Side-chain recognition of Helicobacter RsfS by a minibinder

The site considered here, on the ribosomal silencing factor RsfS from Helicobacter, poses a problem of mixed chemistry. Aromatic and aliphatic side chains from its strands, helices and loops lie among carboxylates, histidines and an arginine. A partner must cover the nonpolar surface while compensating any polar group that it takes away from water.

The target sequence is: MNQALAKRTQAIAAALDEKKAQDIEIFDVEESEYITDSVVIATALAGKHSYALLDHLKTACKDEKFYHTDEESEDWIIADLGEIMVHIFTDNTRKRFNLEEFLRDHFVRG

The starting binder, a helical protein of 64 residues, is: QSKPERFLQVVKEVREYNVRKKAPRKSVMATEKLLSLFENGKMSMDEIEANTKLLRVFLAILRA

Modelled complex:
Amino acid sequence: MNQALAKRTQAIAAALDEKKAQDIEIFDVEESEYITDSVVIATALAGKHSYALLDHLKTACKDEKFYHTDEESEDWIIADLGEIMVHIFTDNTRKRFNLEEFLRDHFVRG
Amino acid sequence: QSKPERFLQVVKEVREYNVRKKAPRKSVMATEKLLSLFENGKMSMDEIEANTKLLRVFLAILRA
């Protein structure tokens, strides 16, 4: 992950942590075939908290452009920031889909 | 419509859009990688559902 992208990704993770997101993980997929170059995955404590996390990202990360957000379901919100994709799950949905393992198995080197 | 049918439908839509808009290389490669994993039996039903949602987000961006 290049230095500029890493700083942006860390700022997003810090904003999520500031608003009490749990189990925040960062995936460097820049040298892969994945759609984005960086993925941030975090767990919301409840469905209302997932919306609060998204709102906080938008407020705290003013320099980021949010190209699209899928917020139809509180149990899995997706925010596309171009090179960075952010996933906010409730715990049960995160465990069910296990996106982390899918990324590690097919897109993350080593 | 079943989960595999929805996945293939969104793949078809993304592929059509990628061609029409001469989409960036990662968009094309990511779509083809996901299709390959599906065709080779490397996706569980949950993974099919998850990647269908991810591809719809990507499609929305491409259409914007």

None of these binders has been made or assayed; all structures and effects on binding are predictions.

The binder's second helix lies against the target loop from Glu33 to Asp37 and reaches the target's helical residues Phe102, His106 and Phe107. Its third helix runs from the target's Arg96 and Phe97 across the strands bearing His68, Asp70, Trp76 and Asp80. Each trial mutates the best design so far, and its mutations are carried forward only if the variant ranks higher.

Trial 1. If Glu47Leu is applied to the binder, predicted binding stays flat. Glutamate and leucine at this third-helix position both rest against the target's Phe102, which suggests that the contact does not need a charge. The binder's Lys42 also comes to lie on the target's His106, without net benefit, and Glu47 remains.

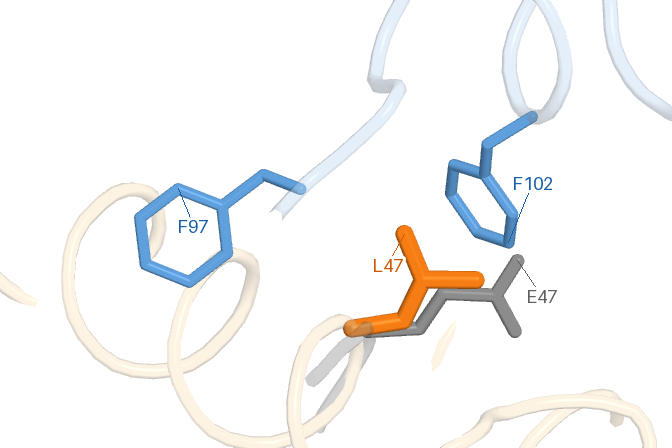
Glu47Leu beside the target's Phe97 and Phe102, with the old side chain in gray, the new one in orange and target residues in blue. Dashes in these pictures mark polar contacts in a single prediction; the discussion ignores those that don't recur across predictions.

Trial 2. When Ala50Thr is applied, binding should weaken greatly. Alanine in the third helix fits against the target's Trp76 and Phe97, whereas threonine touches only Trp76. A side chain that branches beside the backbone and carries a hydroxyl may sit poorly among these rings. Ala50 is retained.

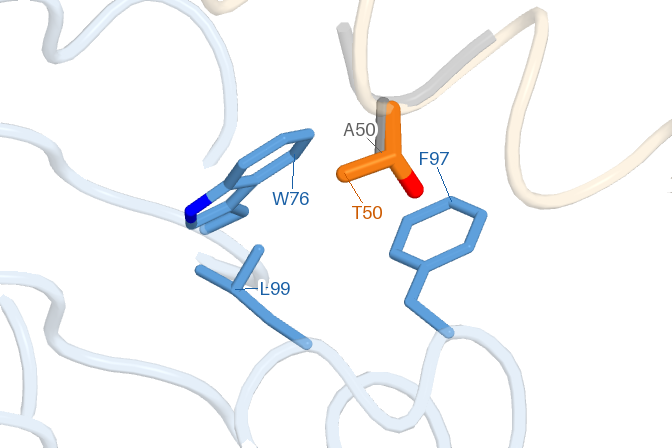
Ala50Thr with the target's Trp76, Phe97 and Leu99.

Trial 3. Against the best design so far, Lys33Ile with Leu54Met and Phe58Ala is predicted to be much weaker. In the second helix, Ile33 loses the lysine's salt bridge to the target's Glu33 and its hydrogen bond to the His106 backbone. In the third, Met54 packs against the target's His87 and Leu99, but Ala58 no longer reaches Ile35. Either loss could contribute, and the set is discarded.

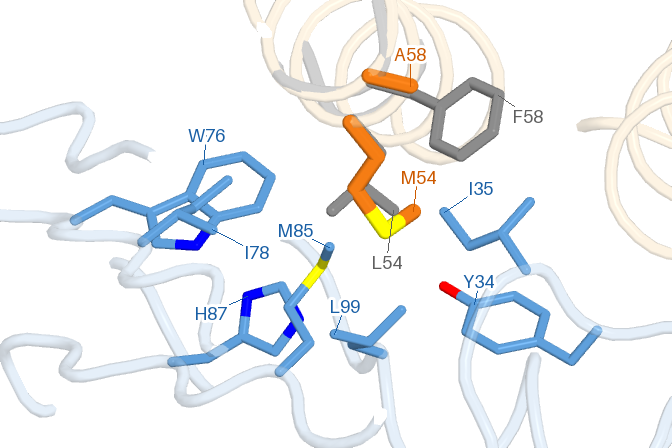
Leu54Met and Phe58Ala among target residues including Ile35, His87 and Leu99.

Trial 4. In the model, Lys53Glu seems unfavorable to binding. This third-helix lysine lies along the target's Trp76 and Ile78, pairs with Asp70 and donates a hydrogen bond to the Trp76 backbone. Glutamate keeps only the packing against Trp76 and sets a negative charge beside Asp70, probably turning attraction into repulsion. Lys53 stays.

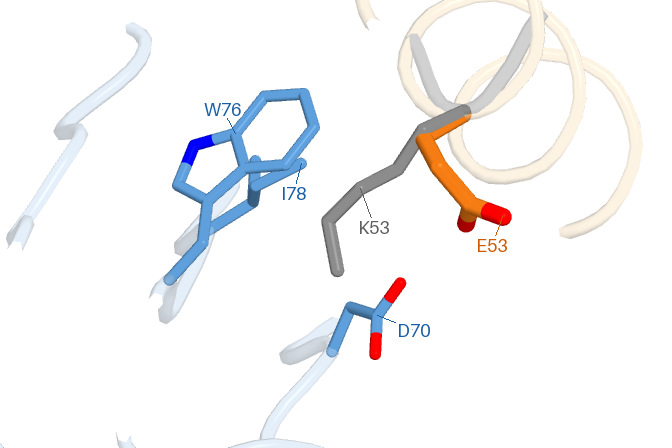
Lys53Glu with the target's Asp70, Trp76 and Ile78.

Trial 5. If Lys33Met is applied, binding is expected to go down. Methionine preserves the lysine's contact with the target's Phe107, but can neither pair with Glu33 nor donate a hydrogen bond to the His106 backbone. Some packing elsewhere also lapses. A nonpolar chain of similar length appears insufficient here, and it is not adopted.

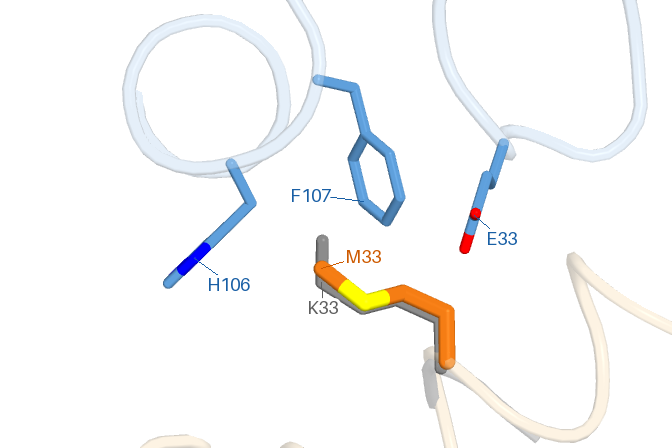
Lys33Met with the target's Glu33, His106 and Phe107.

Trial 6. When Ala64Gln is applied, the predicted hold on the target strengthens. The binder's terminal alanine has no lasting partner, while glutamine reaches the backbone of the target's Tyr67 and forms a hydrogen bond. This plausibly secures the end of the chain, and Gln64 is carried forward.

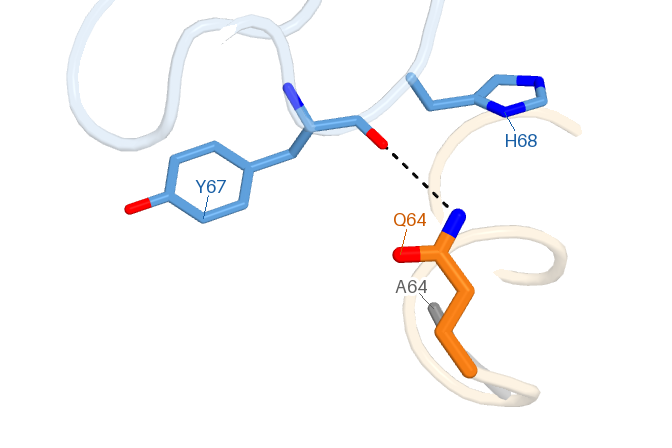
Ala64Gln with the target's Tyr67 and His68.

Trial 7. Compared with the best design so far, Lys33Glu with Leu37Val and Asp46Ile is computed to be far weaker. Position 33 gives up its salt bridge to the target's Glu33, and position 46, in the third helix, gives up its bridge to the target's Arg96. In the second helix, the shorter Val37 keeps the target's His106 but loses Phe102. The binder's Lys53 also parts from the target's Asp70. The cost cannot be assigned to one mutation, and none is kept.

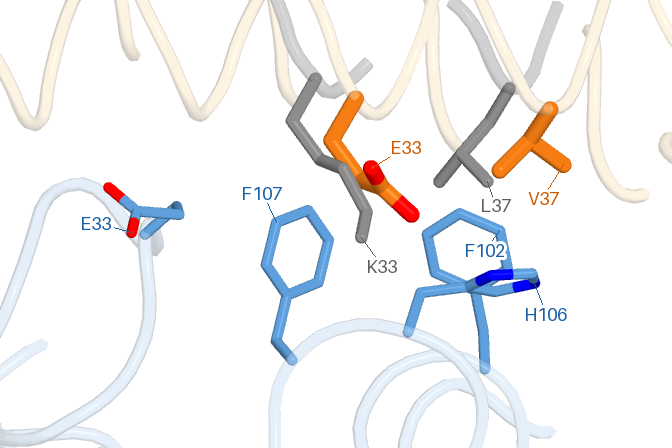
Lys33Glu and Leu37Val with the target's Glu33, Phe102, His106 and Phe107.

Trial 8. Glu49Gly appears highly unfavorable to predicted binding. The glutamate pairs with the target's Arg96 and leans on Phe97, and glycine does neither. Its backbone freedom may also destabilize the third helix, so lost contacts and lost rigidity could share the cost. Glu49 is retained.

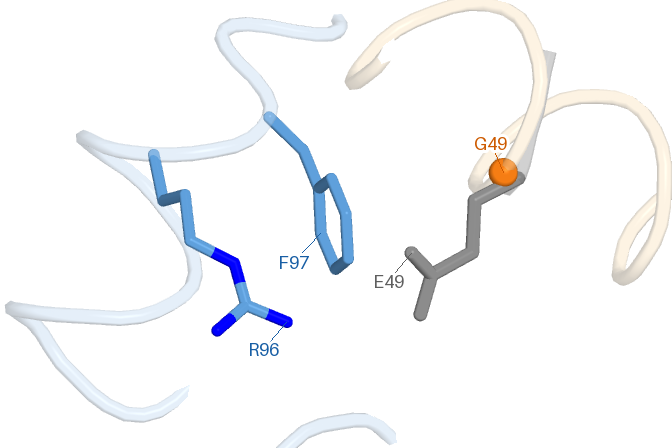
Glu49Gly with the target's Arg96 and Phe97.

Trial 9. If Leu37Phe, Glu47Gln and Gln64Ile are applied together, modelled binding falls steeply. Phe37 adds the target's Phe107 to its contacts, but the binder's Leu34 loses that same ring. Gln47 only grazes the target's Phe102, and Ile64 forfeits the hydrogen bond to the Tyr67 backbone. The larger aromatic group may merely redistribute packing while the other positions lose theirs. The set is dropped.

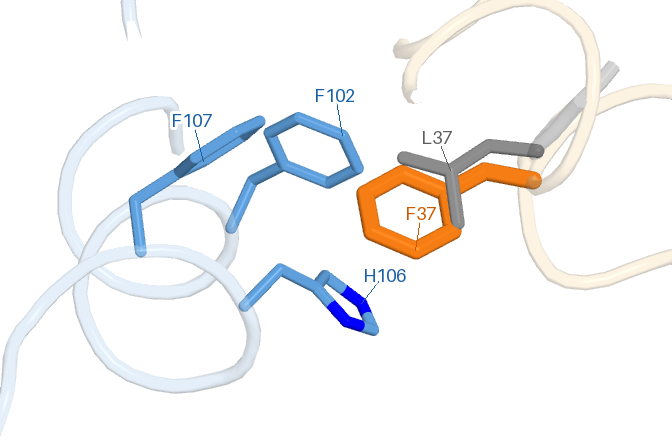
Leu37Phe with the target's Phe102, His106 and Phe107.

Trial 10. When Lys33Gly, Glu47Asp and Leu54His are applied, association with the target should weaken. Gly33 abandons the target's Glu33 and Phe107, while Asp47 still touches Phe102. His54 exchanges the leucine's contacts with the target's Tyr34 and Met85 for Trp76, His87 and Leu99, bringing a polar ring into largely nonpolar surroundings. Positions 33 and 54 are both plausible causes, and all three mutations are set aside.

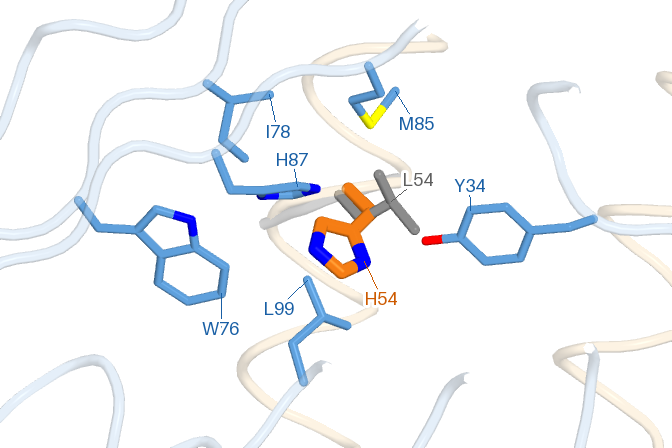
Leu54His among target residues including Tyr34, Trp76, Met85, His87 and Leu99.

Trial 11. Set against the best design so far, Lys33Ser is predicted to be equivalent. Serine loses the packing against the target's Phe107 but replaces the salt bridge to Glu33 with a hydrogen bond. Read alongside the methionine variant, this suggests that a polar link to that carboxylate matters more than length. Lys33 stays in place.

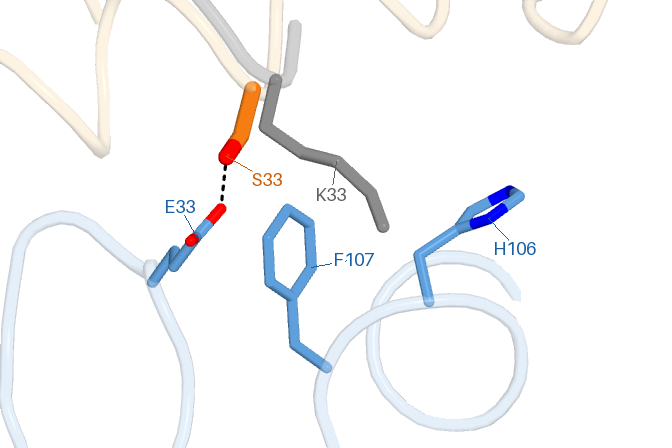
Lys33Ser with the target's Glu33, His106 and Phe107.

Trial 12. It seems from the prediction that Phe58Leu is favorable to binding. Phenylalanine presses against the target's Ile35, whereas leucine only brushes it, so the contacts do not explain the gain. Leu58 joins Gln64 in the best design so far.

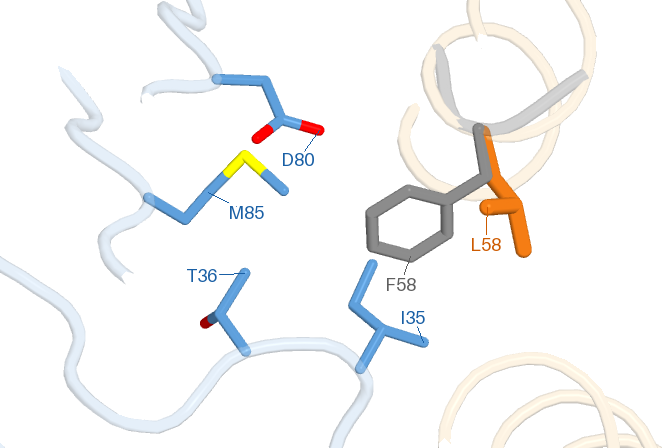
Phe58Leu with the target's Ile35, Thr36, Asp80 and Met85.

Trial 13. If Ala60Thr is applied, binding is predicted to decline. Both side chains touch the target's His68, and no lost contact accounts for the result. Threonine's lower tendency to form a helix is one possible cause, here as at position 50. Ala60 is retained.

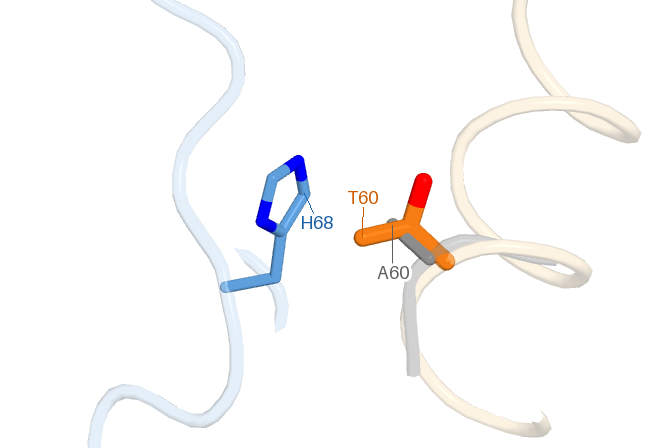
Ala60Thr with the target's His68.

Trial 14. When Ile61Arg is applied, binding is expected to strengthen. Isoleucine, near the end of the third helix, lies against the target's His68 and Asp80 and offers the carboxylate only hydrocarbon. Arginine forms a salt bridge with Asp80, donates a hydrogen bond to the Gly82 backbone and rests along Tyr67. The binder's Val57 also gains contact with the target's Asp80 and Met85. Better matching of polar groups probably underlies the gain, and Arg61 is kept.

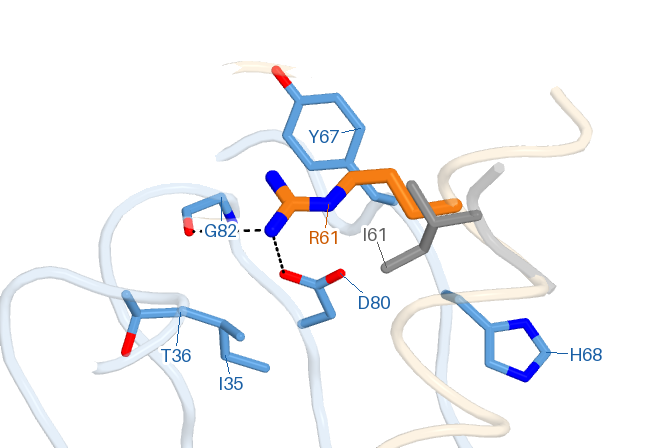
Ile61Arg among target residues including Tyr67, His68, Asp80 and Gly82.

Trial 15. Relative to the best design so far, Ala50Met is equivalent in computed binding. Methionine keeps the target's Trp76 and Phe97 and extends to Leu99 and Phe102, perhaps paying for this reach with lost flexibility. Since a long side chain fits, threonine's penalty more likely reflects branching or polarity than size. Ala50 remains.

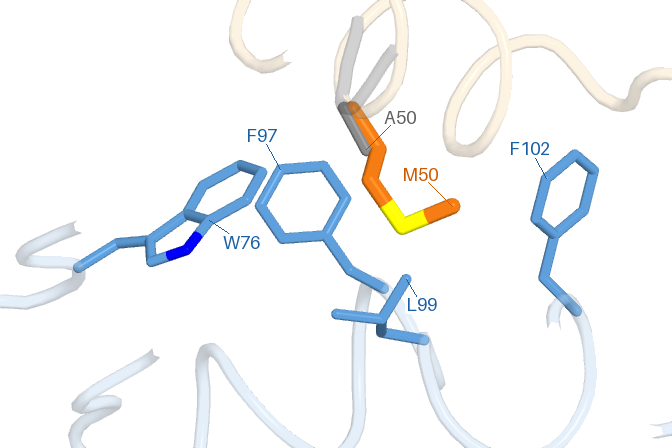
Ala50Met with the target's Trp76, Phe97, Leu99 and Phe102.

Trial 16. Ala30Phe, Lys42Arg and Leu54Ile together appear favorable to modelled binding. Phe30, in the second helix, preserves a backbone hydrogen bond to the target's Glu33 and packing with Tyr34 and Ile35, and adds Phe107. Ile54 keeps the target's His87 and gains Trp76, while the loop residue Arg42, like the lysine before it, scarcely meets His106. A few contacts lapse elsewhere, including that of the binder's Leu34 with the target's Phe107. The new nonpolar packing may explain the gain, but no mutation is isolated, and all three are carried forward.

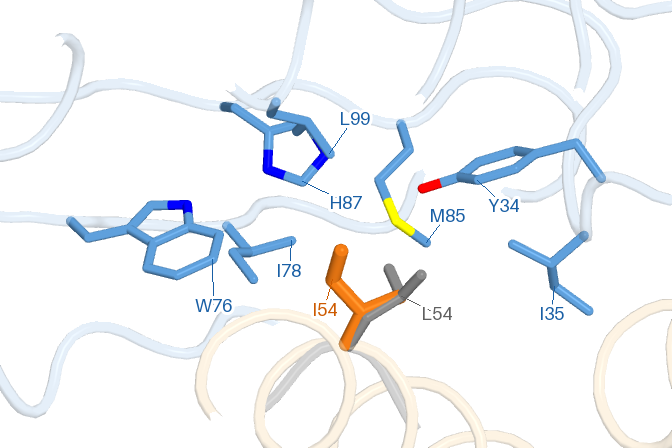
Leu54Ile among target residues including Trp76, Met85 and His87.

Trial 17. If Asp46Ala is applied, predicted binding holds level. Alanine gives up the salt bridge to the target's Arg96 and most of the contact with Arg96 and Phe97. The binder's Glu49 engages the same residues, which may make the aspartate dispensable. With nothing gained, Asp46 stays.

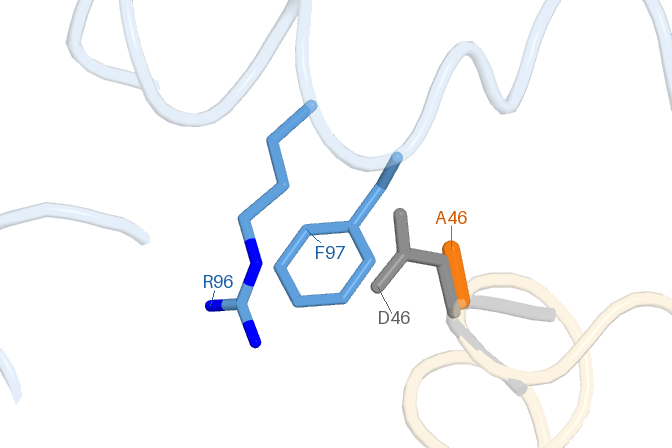
Asp46Ala with the target's Arg96 and Phe97.

Trial 18. When Ala50Met is applied to the design that now carries Phe30, Arg42 and Ile54, binding should remain about the same. Methionine again adds the target's Leu99 and Phe102 to the alanine's contacts with Trp76 and Phe97. Broader contact brings no clear advantage in either setting, and alanine is retained.

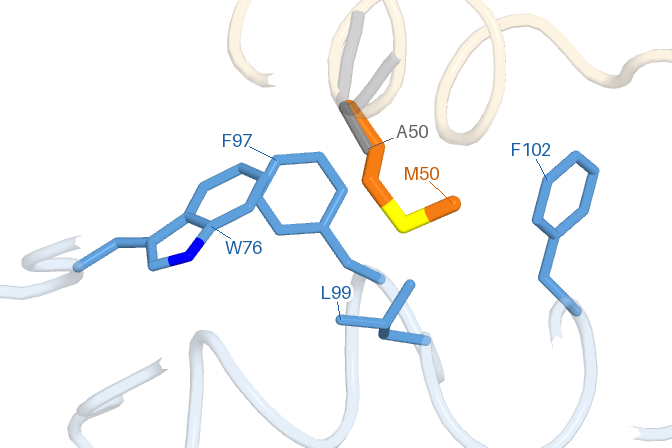
Ala50Met beside the target's Trp76, Phe97, Leu99 and Phe102.

The highest-ranked variant is that of trial 16, which differs from the start by Ala30Phe, Lys42Arg, Leu54Ile, Phe58Leu, Ile61Arg and Ala64Gln. It is predicted to bind far better than the starting design, and its interface is modelled with confidence.

Its sequence is: QSKPERFLQVVKEVREYNVRKKAPRKSVMFTEKLLSLFENGRMSMDEIEANTKILRVLLARLRQ

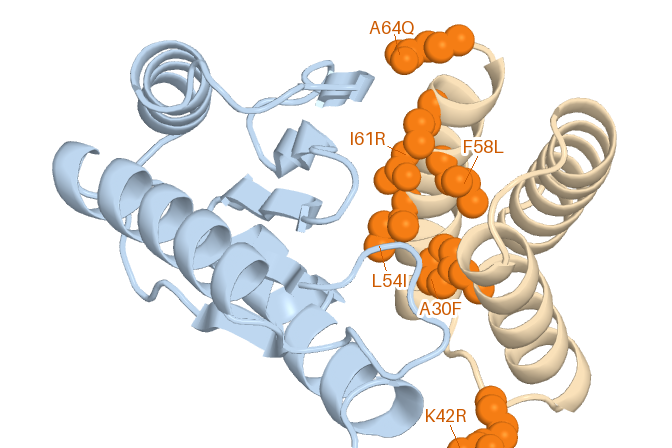
The whole final complex, with the target in pale blue, the binder in pale orange and the side chains that differ from the start as orange spheres.

For this target, the predictions favor a nonpolar center bordered by matched polar groups. In the best variant, the binder's Phe30, Leu34 and Leu37 together cover the target's Tyr34, Ile35, Phe102, His106 and Phe107. The binder's Ala50, Ile54 and Val57 lie over the target's strands, and leucine is preferred to phenylalanine at position 58. Around this center, the favored pairings are binder Glu49 with target Arg96, binder Lys53 with target Asp70, and binder Arg61 with target Asp80. Position 33 does best with a donor for the target's Glu33, either lysine or serine, and position 64 with a glutamine that reaches the Tyr67 backbone. There is more latitude at position 46, which accepts alanine, at 47, which accepts leucine, and at 50, which accepts methionine. The predictions disfavor threonine at 50 or 60, glycine at 49, a negative charge at 53 and a purely nonpolar side chain at 33.